Designing a minibinder against an Achromobacter LexA domain protein

A cysteine, the only one in the target's sequence, sits at the end of a helix, beside exposed leucine, methionine and phenylalanine side chains. This site belongs to a LexA repressor DNA-binding domain-containing protein from Achromobacter.

The target sequence: MAHAAQHQAPAAAPKRSTLPLTRRQHEILAFIEMSIKLCGIPPSRVEIAEAFGFRSPNAAEDHLKALHRKGAIDLVPGIARGIRLPSPPSPMWKQP

The starting 91-residue minibinder: MSSDYDREFKSIIAKISKKGIGNDALKYWLENLPEEDKKRVVDLLLRLLNSKGKSDEEIEKEFEELYKEAKISAFILRLLRKMVIEYLRSQ

The predicted pose of the binder on its target:
Amino acid sequence: MAHAAQHQAPAAAPKRSTLPLTRRQHEILAFIEMSIKLCGIPPSRVEIAEAFGFRSPNAAEDHLKALHRKGAIDLVPGIARGIRLPSPPSPMWKQP
Amino acid sequence: MSSDYDREFKSIIAKISKKGIGNDALKYWLENLPEEDKKRVVDLLLRLLNSKGKSDEEIEKEFEELYKEAKISAFILRLLRKMVIEYLRSQ
């Protein structure tokens, strides 16, 4: 293995539920995770749009829908902060 | 392209964050700000980290002044304020 196994693994999509996220999708997901972890609440679409310089909350919504399609988040229709992180798919990270 | 403020901010966040995943989120957020607003954010954070004896109320007032000066997400500023206060208390 030369310097990076990524050259021999052209797509890092080894699991059914964890499709590769784009860089922008990783950024937005990280923001959602940070917001929940630090404040106990997910951000609104307006807050996401402001944080990432999007022209409108609709642009943030489009990104959220893409994250939802890839299984990275769940969306609750009609609720401004209706973003949820999925339950862990495995008990392998259970705490002692 | 990273600016001097982008690199300085990343260093500040690495220091005040508890190695949380949010480091990337805040980095990307700052990179999308106008250069003048990047400067305002970085200068505020450096000023607060180098200050001794500021109360939580005084720190909050500094973030409110930043919010008035720049079109910056109020939500992000609350997160940064929380991180700064928690960091200073841990010192």

All structures and binding outcomes here were computed, and none was measured. Each design made swaps in the binder and was compared with the baseline, the best design up to that point.

Design 1 combined Y28E in helix 2 with F75R in helix 5. Y28 had grazed the target's E27 and F52, while F75 lay against its F31, S35, I41, P43 and E47. The calculation strongly disfavored the pair and gave no reliable pose. Arginine may have suited that largely nonpolar patch poorly, though Y28E could also have contributed.

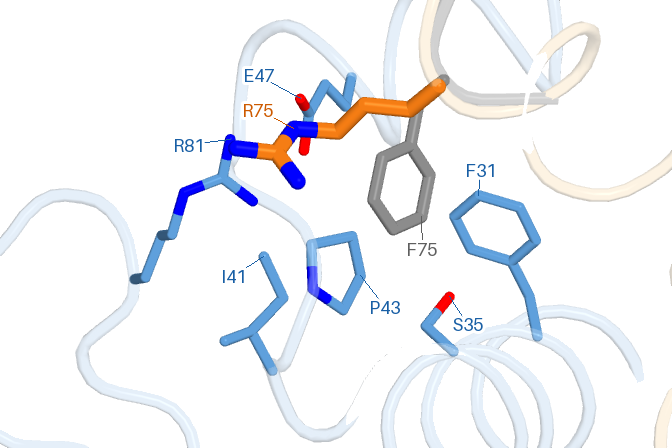
F75R overlaid on the earlier pose near target F31, I41, P43 and E47, with the old side chain gray, the new one orange and target residues blue. Dashes in these pictures mark polar contacts in a single prediction; the description keeps to bonds found in a majority of the models.

Design 2 tried M83R in helix 5, where methionine had rested on the target's L38. It was disfavored, and the binder could not be placed with confidence. A charged group was probably a poor partner for leucine.

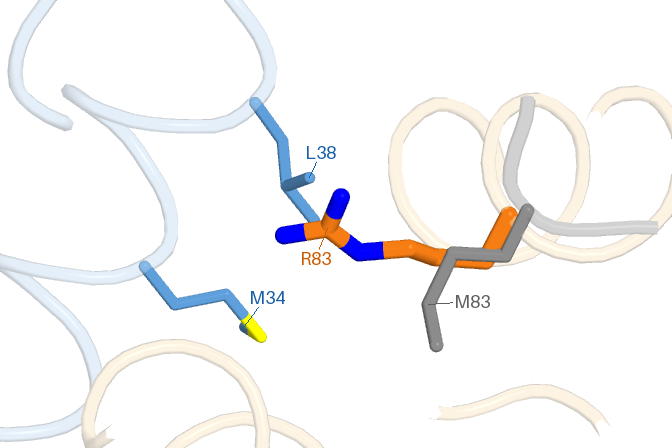
M83R overlaid on the earlier pose beside target M34 and L38.

Design 3 paired L79M with M83Q. L79 had nestled among the target's M34, L38 and C39, next to M83's contact with L38. This too was disfavored, with an uncertain pose. A more flexible chain at 79 or a polar amide at 83 may have loosened the hydrophobic cluster.

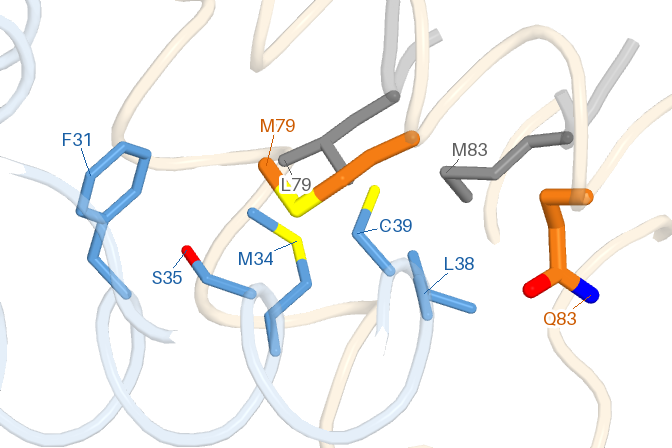
L79M and M83Q near target M34, L38 and C39.

Design 4 made Y28S and N32R in helix 2. Y28 had only brushed the target's E27 and F52, and N32 had no lasting contact. The calculation strongly favored the result, which became the baseline. S28 made no consistent contact, but R32 hydrogen-bonded to the backbone of target E50 and A51 and lay against F52 and G53. Arginine's length plausibly let it reach carbonyls at the end of that helix, although this design alone could not separate the swaps.

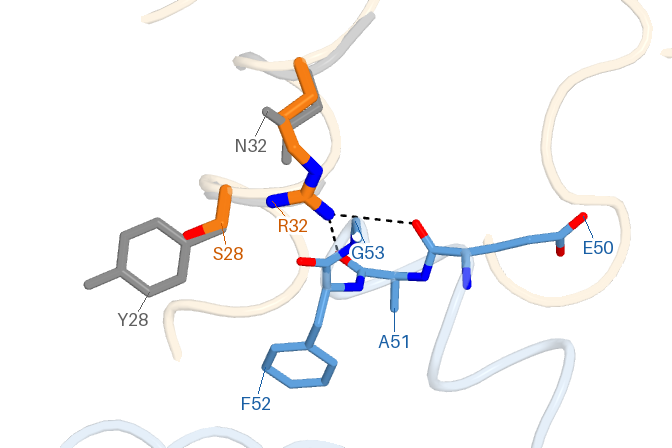
N32R and Y28S, with the old binder overlaid on the new pose, near target E50, A51, F52 and G53.

Design 5 introduced F75Y and R78Y in helix 5. F75 had covered the patch around the target's I41 and P43, and R78 had leaned on its C39. The pair was strongly disfavored. Y75 kept F31, P43 and E47 and hydrogen-bonded to S35 but lost I41, while Y78 still touched C39. The hydrogen bond may not have repaid the cost of burying a hydroxyl, though either tyrosine could have been responsible.

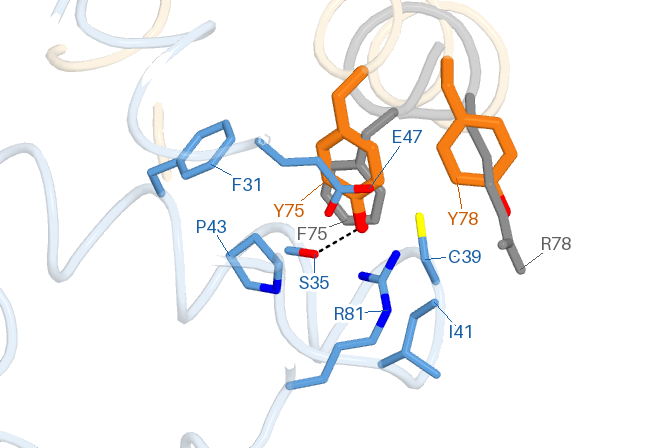
F75Y and R78Y among target F31, S35, C39, I41 and P43.

Design 6 joined N23S in helix 2 to F75R. N23 had barely reached the target's M34, whereas F75 spanned the patch from F31 to E47. The calculation came out strongly against it, with no dependable pose. Arginine at 75, shared with design 1, was the likelier cause.

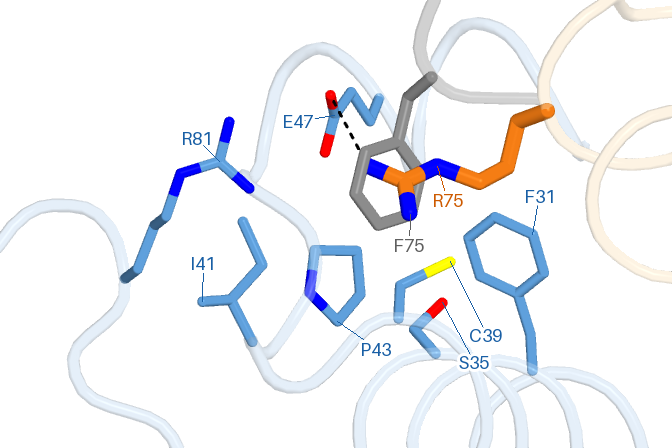
F75R near target F31, S35, I41, P43 and E47.

Design 7 tested M83Y, replacing the methionine against target L38. It was strongly disfavored and yielded no trustworthy pose. Together with M83R, this suggested that the position preferred a slender nonpolar chain to either a charge or a rigid ring.

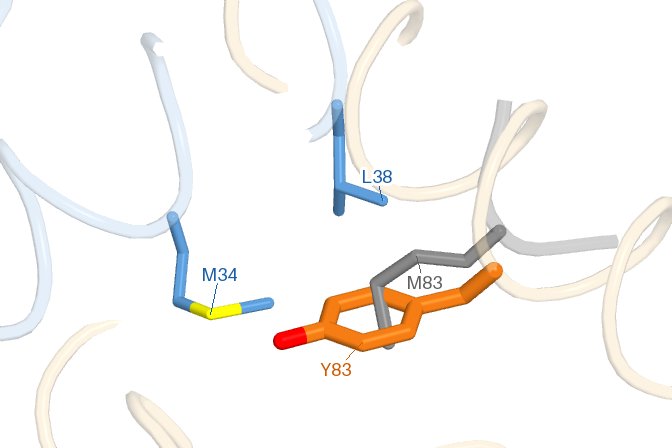
M83Y beside target M34 and L38.

Design 8 combined R78M and M83D, at residues that had contacted the target's C39 and L38, respectively. Again the calculation strongly disfavored the change, and the pose was unresolved. A short, charged aspartate beside leucine was a plausible cause, though R78M was not tested alone.

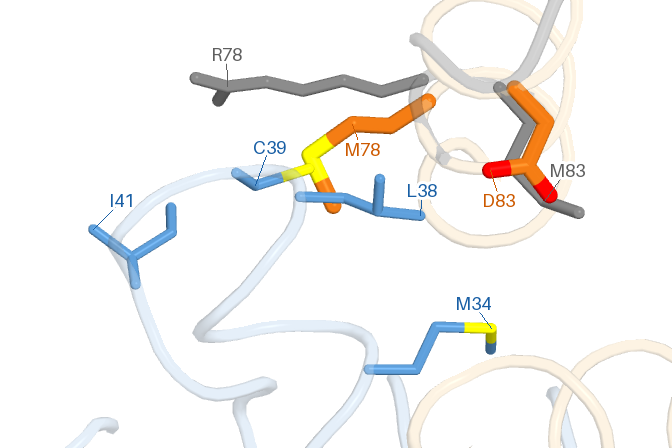
R78M and M83D overlaid on the earlier pose near target M34, L38, C39 and I41.

Design 9 brought N23I and A25I into helix 2. N23 had skimmed the target's M34, and A25 sat against its F31 and F52. The pair was disfavored. I23 found no stable partner, and I25 added target E27 to alanine's contacts, while binder L26 lost M34 and L79 lost S35. Isoleucine's branching may have disturbed how the helix sat.

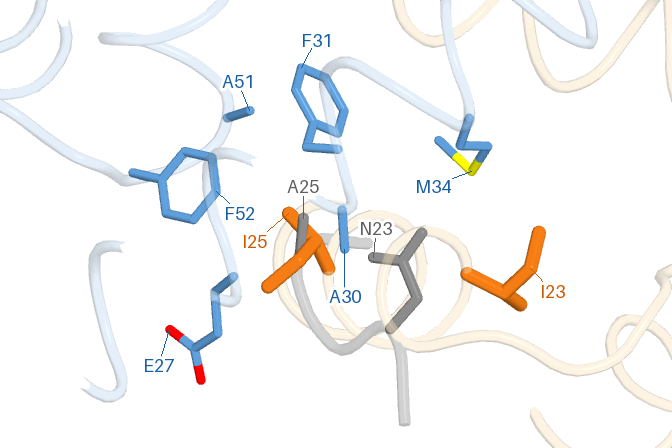
A25I and N23I near target E27, F31, M34 and F52.

Design 10 made A25G and R32N. A25 had touched the target's F31 and F52, and R32 had bonded to its E50 and A51 backbone. This combination was strongly disfavored. G25 just grazed A51 and F52, and N32 barely reached G53. Binder W29 gained a backbone hydrogen bond to A51, but asparagine was apparently too short to keep arginine's bonds.

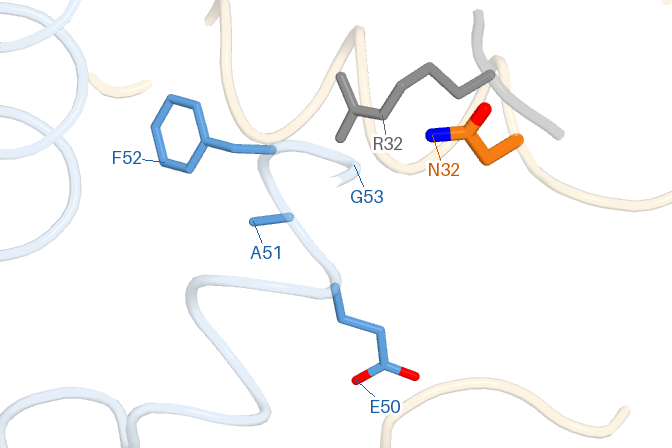
R32N beside target E50, A51, F52 and G53.

Design 11 tried A25W at the alanine facing target F31 and F52. The calculation was essentially indifferent, so the baseline stayed. Tryptophan kept both contacts and added A51. Binder L79 and M83 gained the target's M34, while L26 lost it and F75 lost F31, so the gains and losses may have cancelled.

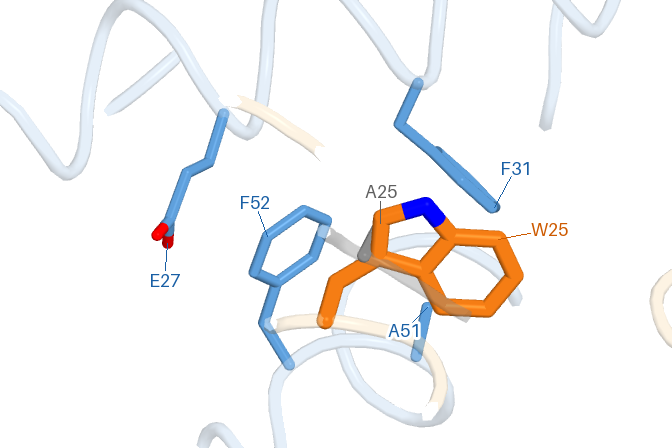
W25 from the A25W swap, near target E27, F31, A51 and F52.

Design 12 paired D24L with L26E in helix 2. D24 had sat near the like-charged E27 of the target, and L26 against its M34. The calculation strongly disfavored them. Neither new residue held a contact, the binder shifted, and R32 lost its backbone bonds to E50 and A51. Any relief from repulsion was seemingly outweighed by these losses.

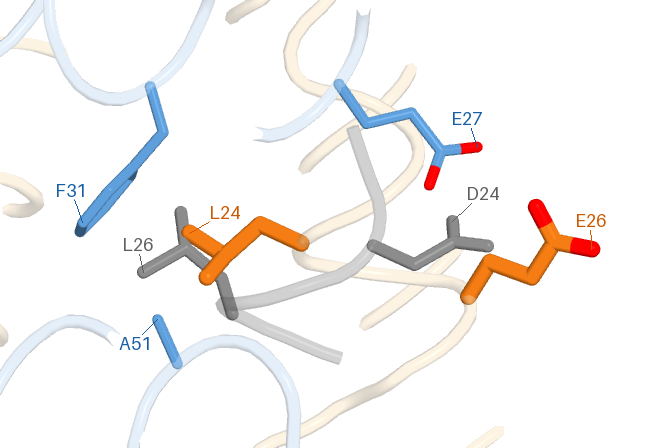
D24L and L26E, with the old binder overlaid on the new pose, near target E27, F31 and A51.

Design 13 tested A25G alone, removing the methyl group against target F31 and F52. It was favored and became the baseline. G25 made only glancing contact with A51 and F52, and binder F75 lost F31, but W29 formed a backbone-to-backbone hydrogen bond with the target's A51. Glycine probably allowed a closer approach. Since design 10 differed from this one only by R32N, the comparison also showed how much the prediction depended on R32.

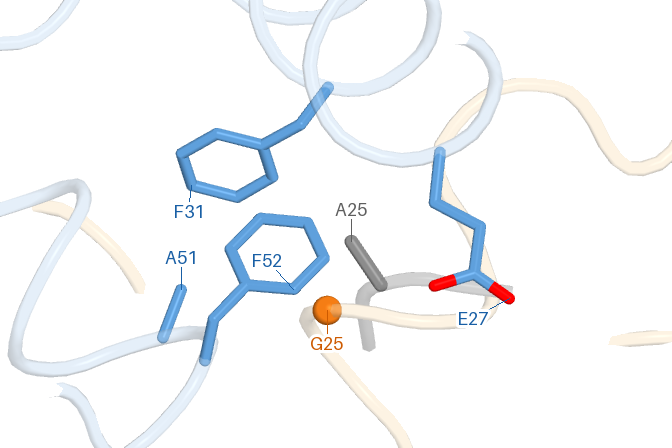
A25G near target E27, F31, A51 and F52.

Design 14 made I21L in the loop before helix 2, where isoleucine had rested on the target's A30. The swap was disfavored. Leucine only brushed A30, E33 and M34, so its different branching may have fitted this arrangement of the loop less snugly.

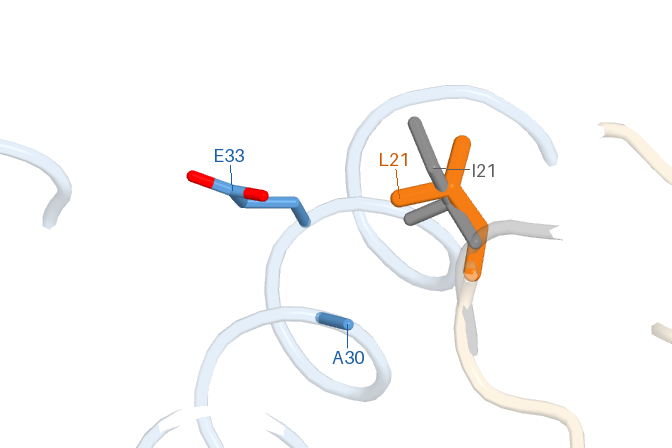
I21L beside target A30 and E33.

Design 15 combined L26F and M83V, whose original residues had met the target's M34 and L38, respectively. It was strongly disfavored by the calculation. Both contacts survived, but the pose moved: binder W29 gained E27, F31 and F52, while I21 lost A30 and D24 lost E27. Nonpolar character alone was apparently not enough, and the shape of either residue may have mattered.

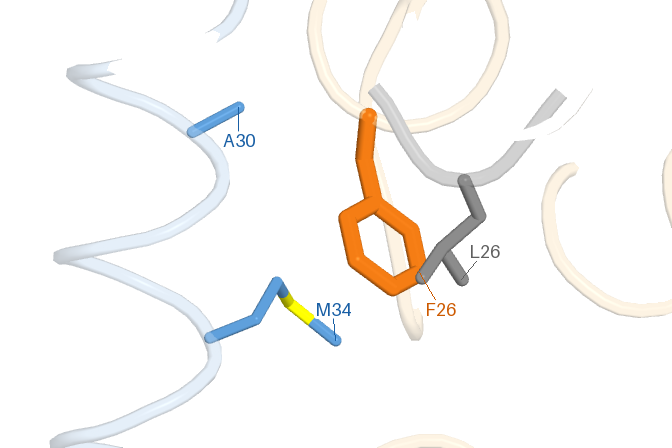
L26F, with the old binder overlaid on the new pose, near target A30 and M34.

Design 16 introduced R78N and R81A in helix 5. R78 had lain against the target's C39 and hydrogen-bonded to its backbone, while R81 had no regular partner. The calculation favored the pair, and both were carried forward. N78 scarcely touched C39, and A81 held no contact. Elsewhere, binder K19 gained a salt bridge with target E33 and I21 settled on H26 and E27, though L26 lost M34 and L79 lost S35. The local contacts did not explain the improvement.

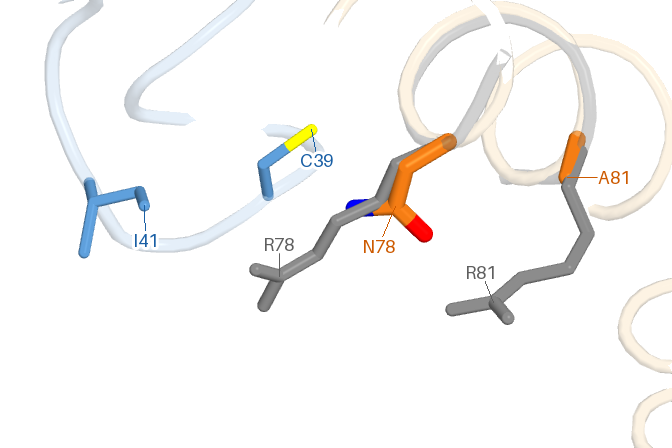
R78N and R81A near target C39 and I41.

Design 17 made the loop swaps K19E and I21L. K19 had paired with the target's E33, and I21 had rested on its H26 and E27. The result was neither favored nor disfavored, and the baseline stood. E19 lost the salt bridge, as expected for an acid, and L21 moved onto A30 and M34. Binder G22 and N23 lost their backbone bonds to E27, and E86 its salt bridge to K37. Leucine's new packing may have compensated on this baseline, unlike in design 14.

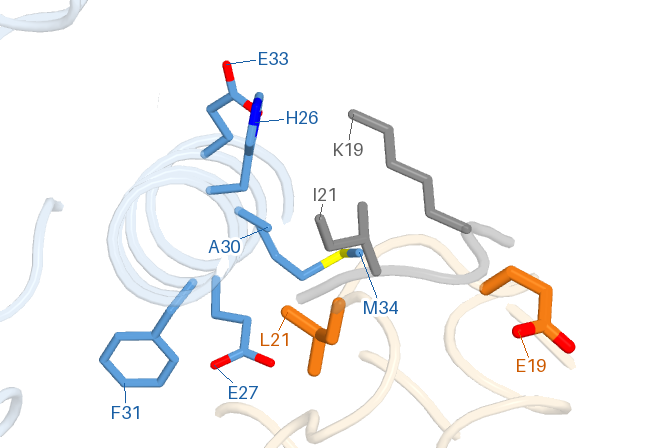
I21L and K19E near target H26, E27, A30, E33 and M34.

The best overall was design 16, carrying A25G, Y28S, N32R, R78N and R81A. It had a confidently predicted interface and was strongly favored over the start.

Its sequence: MSSDYDREFKSIIAKISKKGIGNDGLKSWLERLPEEDKKRVVDLLLRLLNSKGKSDEEIEKEFEELYKEAKISAFILNLLAKMVIEYLRSQ

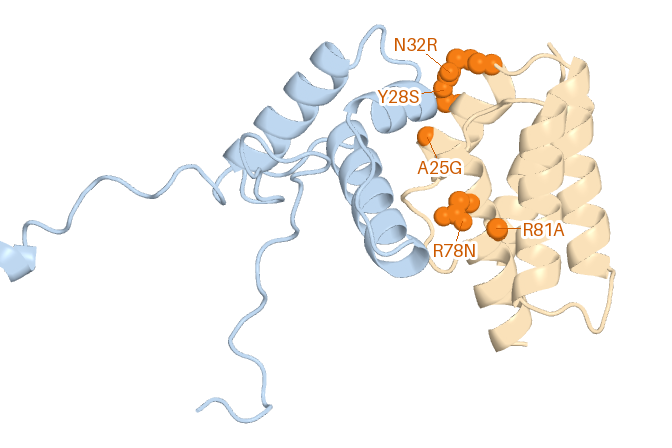
The final complex, with the target pale blue, the binder pale orange and side chains that differ from the start shown as orange spheres.

Against this target, the predictions favored a nonpolar face on binder helix 5: phenylalanine at 75 over target I41 and P43, leucine at 79 among F31, M34, L38 and C39, and methionine at 83 against M34 and L38. Arginine and tyrosine at 83 were each disfavored alone, while the evidence for 75 and 79 came only from paired swaps.

On helix 2, the predictions favored reaching the target's backbone, with arginine at 32 bonding to E50 and A51, and glycine at 25 apparently letting W29 bond to A51 as well. Around the edge, the best model kept I21 against target H26 and E27, with salt bridges from binder K19, D24 and E86 to target E33, R23 and K37, although a design lacking the K19 and E86 bridges fared about as well. The calculations argued against shortening R32, putting charged or polar groups on the nonpolar face, and making swaps that shifted the binder's pose.